User: The target is an ACB domain-containing protein from Eumetazoa.

Target sequence: MEEEFKSAVDKINNLASKPSNEDLLEIYGLYKQATVGDCNTDRPGFFDQKNRAKWDSWNSKKGMSTEEAKQAYIKKANSL

Starting antibody Fv: VH: EVKLQESGGGLVQPGGSLKLSCATSGFDLDFFAMYWVRQTPEKRLEWVAYIGLFNRGIYYPDTVKGRFTISRDNAKNTLYLQMSRLKSEDTAMYYCARGGVLGALEYWGQGTTVTVSS VL: DIVLTQSPSSLSASLGDTITITCHASQNNLAASSWYQQKPGNIPKLLIYKASTLHTGVPSRFSGSGSGTGFTLTISSLQPEDIATYYCQQGEGPRTTFGGGTKLEIK

Computed backbone of the complex, before any changes:
């Protein structure tokens, strides 16, 4: 699991094509859930839309276990 | 529009330290691998630092390992290169570059000059 | 680390010529091969990535090819604006190496 997760993280840095912004946001949220856990920060202000989107992705994973987040990350990274 | 701009270069004596900055805009710095690449007076290009997405995977060539440190502050959209124990062979134009597909360097900054001389 | 041997180190050609610049790599990692153009006084610009894919806005007279550990940049119908130094690059995950460069002059 941990080796497979580390390999999937490295894979994202080495893709043959650029992922869509939607895919990058999903990967970001799963990564934060897998490495930090449940979202523990305040939502960024309305005028900071880019950071709000990242925060929303992370916050939407709240309640997912570290193991579940790593598995979902591996699956998502392999689909890219 | 993607923009990269380096700063912090200058003249420094051997053994000295210098911190370079790369201001970024037009993209989310979290979502890209970033490189520092230098061009020597002889016009050779050399990679000197890499930082992957989410600060995962930080790598250096042996020529600078232990002397250079790459980092980034995503809230400030800024990439850094801390250089220490500088040598004359570190004299170069330093570029930051955004990593792309399979390590292709699609966007480059304008560079900042570091001169290490007595 | 990958060692790249780029040849020739300099080249003089006439307008309209076709020229070829070659890189040989110490490892077979062709899919991570790129070519850059650096005009005098300017920053490097990506021309070709994945060995043969033209970067956006690059004229079709530029092409890349390769097999095994060798890969080439071909420039057909040389134009005055092609005066530059050209660099190959090959990556290995996060690590990367550049060739020594080829200075192209047009007589």
């Amino acid at each position: 699991m941990e080796e497979e997760f580390k390999s999937a993280v490295d894979k994202i840095n080495n893709l043959a094509s650029k992922p869509s912004n939607e895919d990058l946001l999903e990967i970001y949220g799963l990564y934060k859930q897998a490495t930090v856990g449940d979202c523990n920060t305040d939502r960024p202000g309305f005028f900071d839309q880019k950071n709000r989107a990242k925060w929303d992705s992370w916050n939407s994973k709240k309640g997912m276990s570290t193991e579940e987040a790593k598995q979902a990350y591996i699956k998502k990274a392999n689909s890219l | 529009e993607v923009k990269l701009q380096e700063s912090g270069g200058g003249l420094v004596q051997p053994g000295g330290s210098l911190k370079l900055s790369c201001a970024t805009s037009g993209f989310d710095l979290d979502f890209f691998a970033m490189y520092w690449v230098r061009q020597t007076p002889e016009k050779r290009l050399e990679w000197v630092a890499y930082i992957g997405l989410f600060n995962r995977g930080i790598y250096y060539p042996d020529t600078v390992k232990g002397r250079f440190t790459i980092s980034r502050d995503n809230a400030k959209n800024t990439l850094y290169l801390q250089m220490s124990r500088l040598k004359s062979e570190d004299t170069a134009m330093y570029y930051c570059a955004r990593g792309g597909v399979l390590g292709a360097l699609e966007y480059w900054g304008q560079g900042t000059t570091v001169t290490v001389s007595s | 680390d990958i060692v790249l041997t780029q040849s020739p180190s300099s080249l003089s050609a006439s307008l309209g010529d076709t020229i070829t610049i070659t890189c040989h790599a110490s490892q077979n990692n062709l899919a991570a091969s790129s070519w850059y153009q650096q005009k005098p006084g300017n920053i490097p610009k990506l021309l070709i990535y994945k060995a043969s894919t033209l970067h956006t806005g690059v004229p079709s007279r530029f092409s890349g090819s390769g097999s095994g550990t060798g890969f080439t940049l071909t420039i057909s119908s040389l134009q005055p604006e092609d005066i530059a130094t050209y660099y190959c690059q090959q990556g290995e995950g996060p690590r990367t190496t550049f060739g020594g460069g080829t200075k192209l002059e047009i007589k």

Reply: All structures and outcomes here are model predictions, untested by experiment.

User: Numbering each chain sequentially, what happens with heavy Phe31 to Tyr?

Reply: Predicted affinity falls sharply. The phenylalanine lies against target Leu24, Leu25, Tyr28 and Lys54, whereas the tyrosine candidate cannot be placed reliably, leaving the cause unclear. The starting design remains the template.

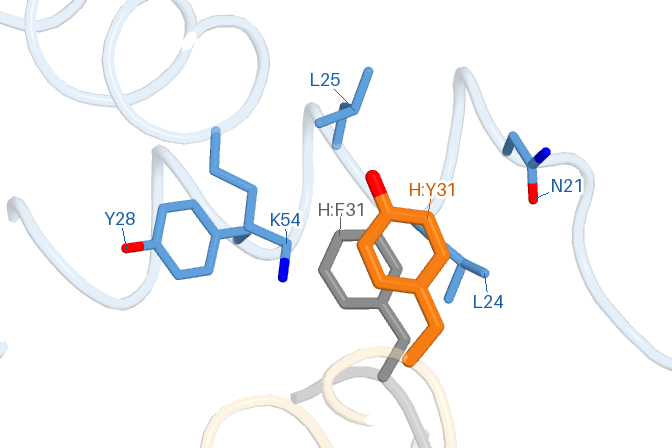
Heavy Phe31 to Tyr, with the old side chain gray, the new one orange, and target Asn21, Leu24, Leu25, Tyr28 and Lys54 blue. Throughout, dashed lines are the polar contacts of just the one model drawn; a bond that most other predictions lack is treated as absent in the text.

User: What about heavy Ala33 to Val, Asn55 to Asp and Arg56 to Trp?

Reply: This candidate ranks higher and becomes the template. Heavy Arg56 meets only target Val9, while tryptophan also reaches Ile27, Tyr28, Tyr31 and Tyr73, and its backbone hydrogen-bonds to Asn13. Heavy Val33 gains contact with target Asn13, heavy position 55 still has no steady partner, and heavy Asp28 loses its salt bridge to target Lys54. The broad indole plausibly suits the hydrophobic, aromatic patch, although no edit is tested alone.

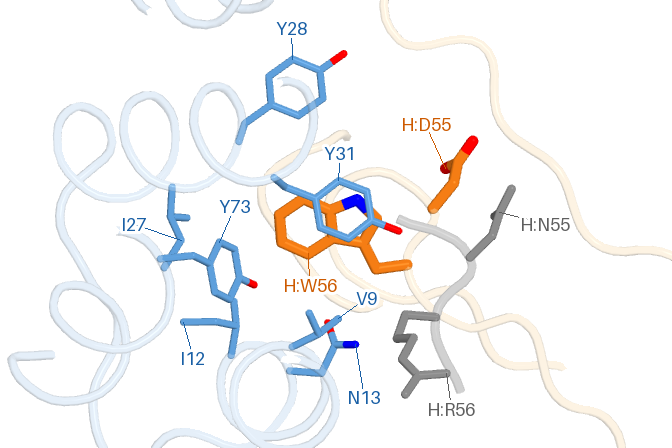
Heavy Arg56 to Trp and Asn55 to Asp, with target Val9, Ile27, Tyr28, Tyr31 and Tyr73.

User: And heavy Asp28 to Glu?

Reply: The modelled interaction gets much weaker. Aspartate rests against target Lys50, but with glutamate no dependable binding arrangement emerges. Since the charge is the same, the extra length may be the problem.

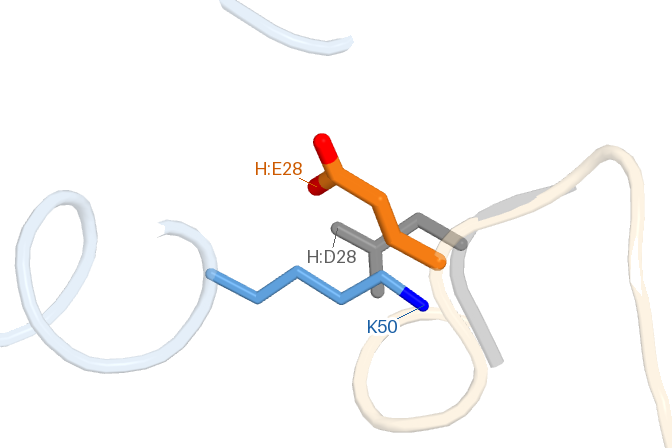
Heavy Asp28 to Glu, overlaid on the template's pose, with target Lys50.

User: How do heavy Trp56 to Phe and Val101 to Leu fare?

Reply: Predicted binding is essentially unchanged, so the template stays. Phenylalanine keeps only the contact with target Tyr31 and the backbone bond to Asn13. Heavy Val101 sits against target Ala16, whereas leucine skims the loop from Leu15 to Lys18. A new backbone hydrogen bond from heavy Gly103 to target Asn14 may offset the lost packing.

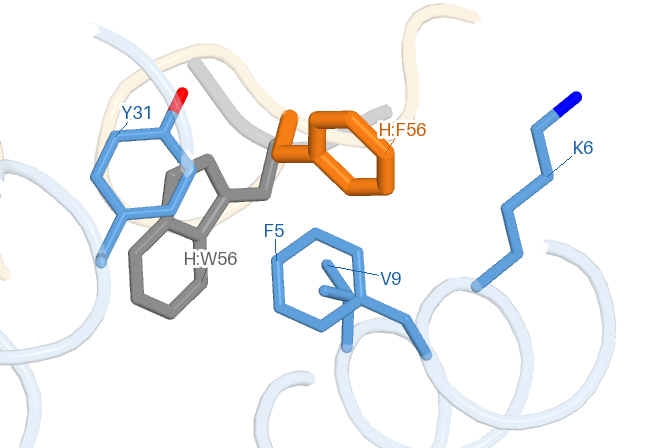
Heavy Trp56 to Phe, with the old binder overlaid on the new pose, beside target Val9 and Tyr31.

User: What do heavy Phe31 to Tyr and Phe32 to Asn do together?

Reply: The candidate ranks about level with the template, which is retained. Tyrosine preserves the ring's contacts with target Asn21, Leu24 and Leu25, while asparagine only grazes target Lys18, where heavy Phe32 rests. Tyrosine is thus tolerated here, unlike in the starting design, perhaps because of the neighboring edit or the changed template.

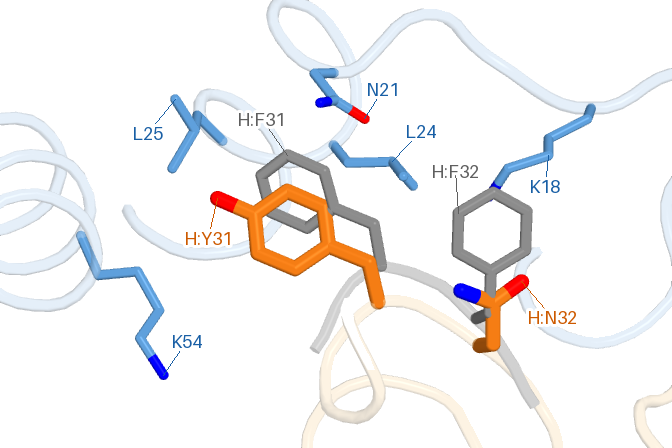
Heavy Phe31 to Tyr and Phe32 to Asn, with target Lys18, Asn21, Leu24 and Leu25.

User: What about heavy Gly52 to Ala?

Reply: Predicted binding is reduced. Either residue only brushes target Asn13, but with alanine, Asn13 loses its contact with heavy Val33 and its hydrogen bonds to the backbones of heavy Leu53 and Trp56. The methyl group may disturb the fit of this CDR-H2 loop.

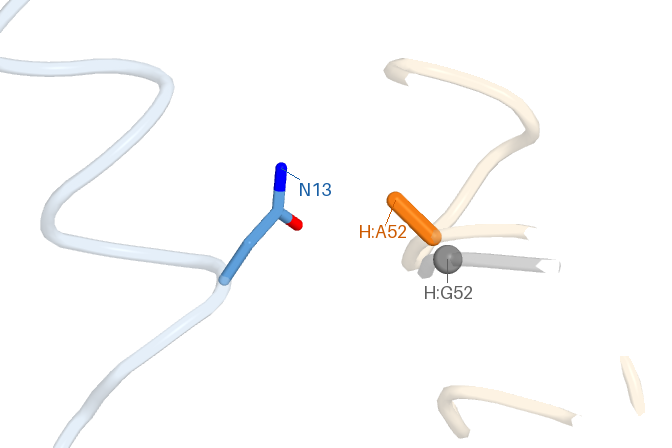
Heavy Gly52 to Ala, beside target Asn13.

User: And heavy Gly52 to Thr?

Reply: It also underperforms in silico. Threonine makes fuller contact with target Asn13 than glycine does, yet the backbone bond from heavy Trp56 disappears again. Both results suggest that glycine's small size or flexibility helps the loop settle around that asparagine.

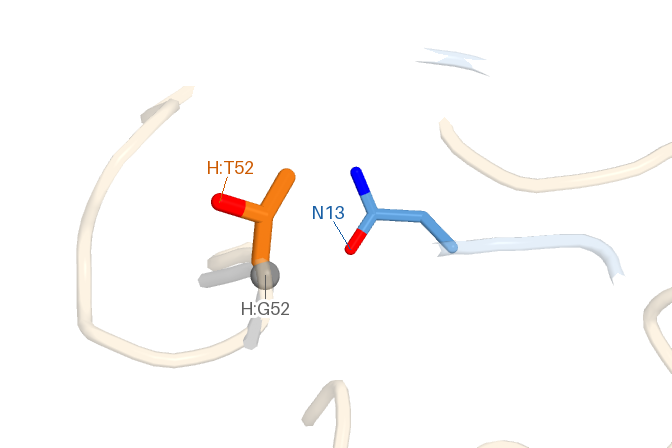
Heavy Gly52 to Thr, beside target Asn13.

User: What comes of heavy Leu29 to Glu, Leu53 to Ile and Phe54 to Met?

Reply: Predicted affinity falls. Heavy position 53 keeps its backbone bond to target Asn13 but trades Ile12 for Leu24. Methionine retains phenylalanine's contacts with target Tyr28 and Lys54 but misses Leu24. Heavy position 29 has no steady partner either way. Poorer hydrophobic fit or a charge unsettling CDR-H1 could be responsible.

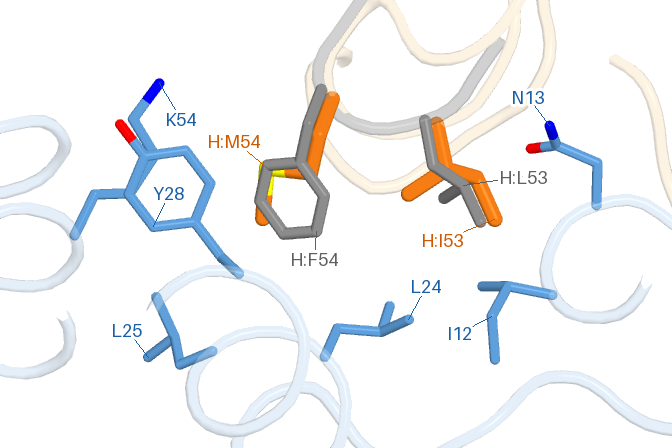
Heavy Phe54 to Met and Leu53 to Ile, with target Ile12, Asn13, Leu24, Tyr28 and Lys54.

User: How about heavy Leu29 to Phe, Val33 to Ala and Tyr50 to Glu?

Reply: This candidate ranks far lower. In the template, heavy Val33 leans on target Asn13, heavy Tyr50 brushes it, and heavy Leu29 makes no lasting target contact. The new complex is too uncertain for its contacts to explain the drop.

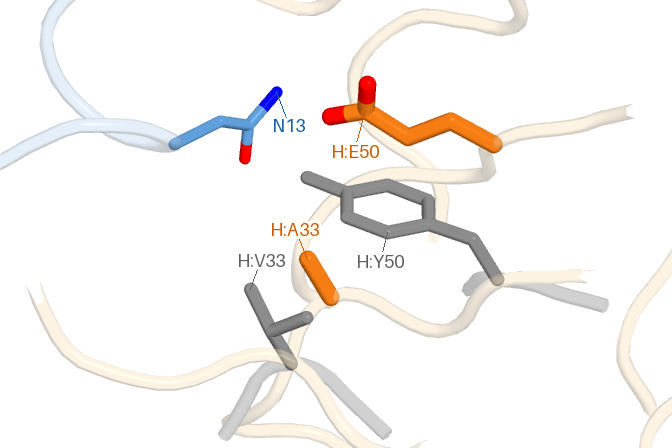
Heavy Val33 to Ala and Tyr50 to Glu, with target Asn13.

User: And heavy Phe31 to Asp, Phe32 to Tyr and Leu53 to Arg?

Reply: Predicted binding is greatly reduced. Where heavy Phe31 covers target Asn21, Leu24 and Leu25, aspartate scarcely reaches Leu24. Tyrosine loosens the contact with target Lys18, and heavy Asn74 and Asn77 lose their hydrogen bonds to target Lys50. Arginine keeps leucine's contacts and adds a bond to the target Ile12 backbone. Putting a charge beside the target's leucines is a likely cost, though it is not isolated.

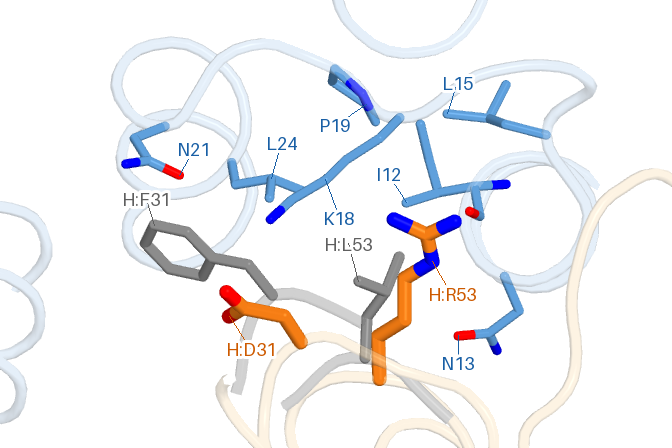
Heavy Leu53 to Arg and Phe31 to Asp, with target Ile12, Asn13, Asn21 and Leu24.

User: What if heavy Phe31 to Asp comes with heavy Trp56 to His?

Reply: Again the modelled interaction gets much weaker. Aspartate keeps target Leu24 and forms a salt bridge with Lys54, but gives up Asn21 and Leu25. Of tryptophan's partners, histidine retains only target Tyr31, and the framework bonds to target Lys50 vanish again. The salt bridge apparently cannot make up for these losses.

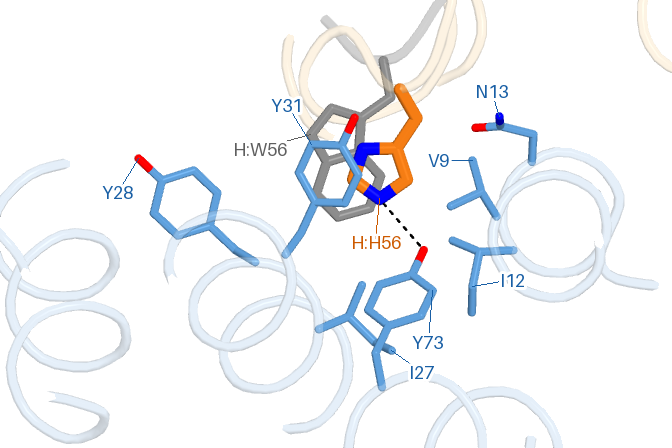
Heavy Trp56 to His, with target Val9, Ile27, Tyr28, Tyr31 and Tyr73.

User: What does heavy Gly99 to Gln do?

Reply: Predicted affinity rises, making this the template. Glycine has no steady target contact, whereas glutamine hydrogen-bonds to the backbone of target Asn13, probably because its amide has the reach to get there. Heavy Val101 also gains contact with target Ser17, and new hydrogen bonds join the light Gly93 backbone to target Asn14 and heavy Asn74 to target Lys50.

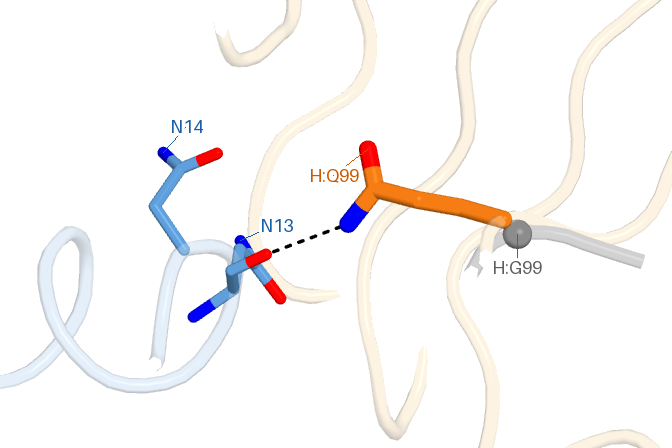
Heavy Gly99 to Gln, with target Asn13 and Asn14.

User: What about heavy Asp30 to Gly and Phe54 to Val?

Reply: The pair underperforms in silico by a wide margin. It removes the carboxylate that pairs with target Lys54 and the ring lying against target Leu24, Tyr28 and Lys54. Either loss could matter, but there is no trustworthy model of the new interface.

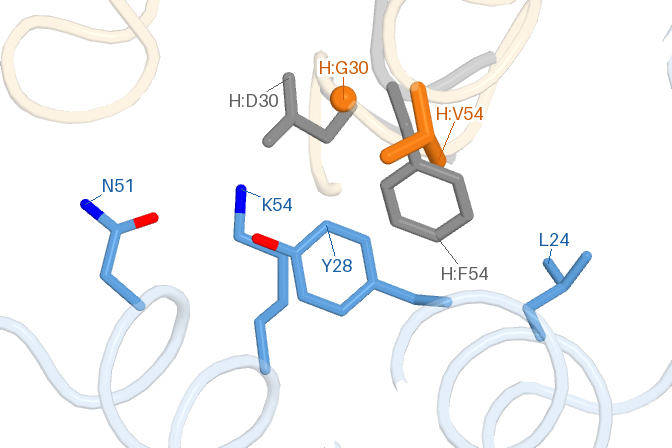
Heavy Phe54 to Val and Asp30 to Gly, overlaid on the template's pose, with target Leu24, Tyr28 and Lys54.

User: And heavy Gly100 to Leu with heavy Glu106 to Asp?

Reply: Predicted binding is improved, and both edits enter the template. Neither position steadily touches the target before or after. Elsewhere, heavy Leu102 gains contact with target Asn14 and light Lys50 with target Ala16, while heavy Asn74 loses its recently added bond. The effect may be indirect, through the shape of CDR-H3, and cannot be assigned to either edit.

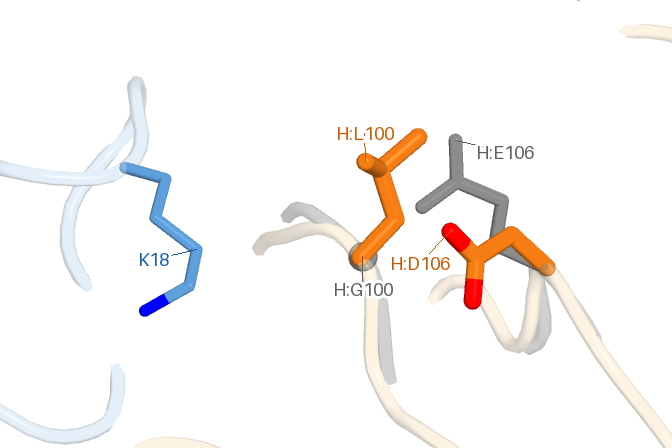
Heavy Gly100 to Leu and Glu106 to Asp, with target Lys18.

User: How do heavy Leu29 to Phe and Val101 to Leu fare?

Reply: The candidate ranks lower. Valine nestles against target Ala16 and Ser17, while leucine only skims that loop. Heavy position 29 goes from no steady contact to grazing target Lys50. Heavy Phe54 loses its packing with target Leu24, as do light Lys50 with target Ala16 and light Glu92 with target Asn14. Since heavy Leu101 also appears in a neutral candidate, it may not be the cause alone.

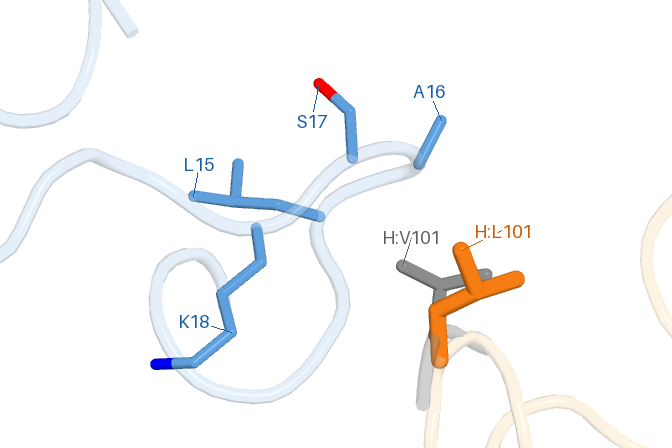
Heavy Val101 to Leu, with target Leu15, Ala16, Ser17 and Lys18.

User: Which design is best overall?

Reply: It is the template carrying heavy Ala33 to Val, Asn55 to Asp, Arg56 to Trp, Gly99 to Gln, Gly100 to Leu and Glu106 to Asp, with the light chain unchanged. It ranks far higher than the start, and its interface is confidently predicted.

Final sequences: VH: EVKLQESGGGLVQPGGSLKLSCATSGFDLDFFVMYWVRQTPEKRLEWVAYIGLFDWGIYYPDTVKGRFTISRDNAKNTLYLQMSRLKSEDTAMYYCARQLVLGALDYWGQGTTVTVSS VL: DIVLTQSPSSLSASLGDTITITCHASQNNLAASSWYQQKPGNIPKLLIYKASTLHTGVPSRFSGSGSGTGFTLTISSLQPEDIATYYCQQGEGPRTTFGGGTKLEIK

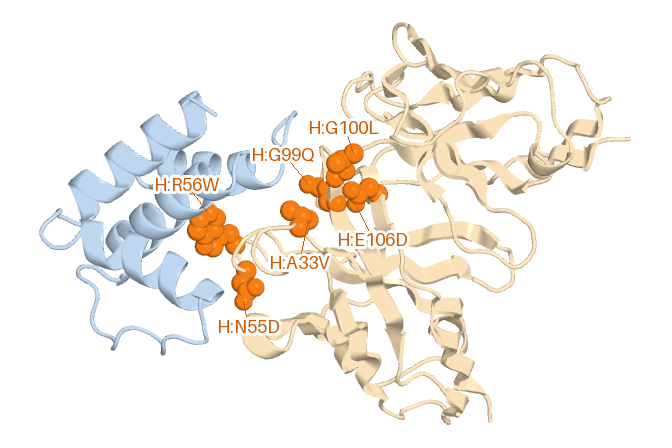
The whole final complex, with the target pale blue, the binder pale orange and side chains that differ from the start as orange spheres.

User: What does this target want from a binder?

Reply: The predictions favor aromatic rings against the target's helices: heavy Phe31 on Leu24 and Leu25, heavy Phe54 on Leu24 and Tyr28, and heavy Trp56 across Val9, Ile12, Ile27 and the nearby tyrosines. Heavy Tyr31 and Phe56 are each tolerated in one combination.

Around target Asn13, they favor hydrogen bonds from heavy Gln99 and the backbones of heavy Leu53 and Trp56, with heavy Val33 alongside. The adjoining target loop suits hydrophobic heavy Val101 and Leu102, supported by light Lys50, Glu92 and Gly93, and perhaps indirectly by heavy Leu100 and Asp106. Short acidic side chains at heavy positions 28 and 30 meet target Lys50 and Lys54.

In the heavy chain, the predictions argue against lengthening Asp28 or adding a side chain at Gly52. From combined edits only, they also disfavor aspartate at position 31, replacing Leu29, and giving up the Phe54 ring or the Asp30 charge.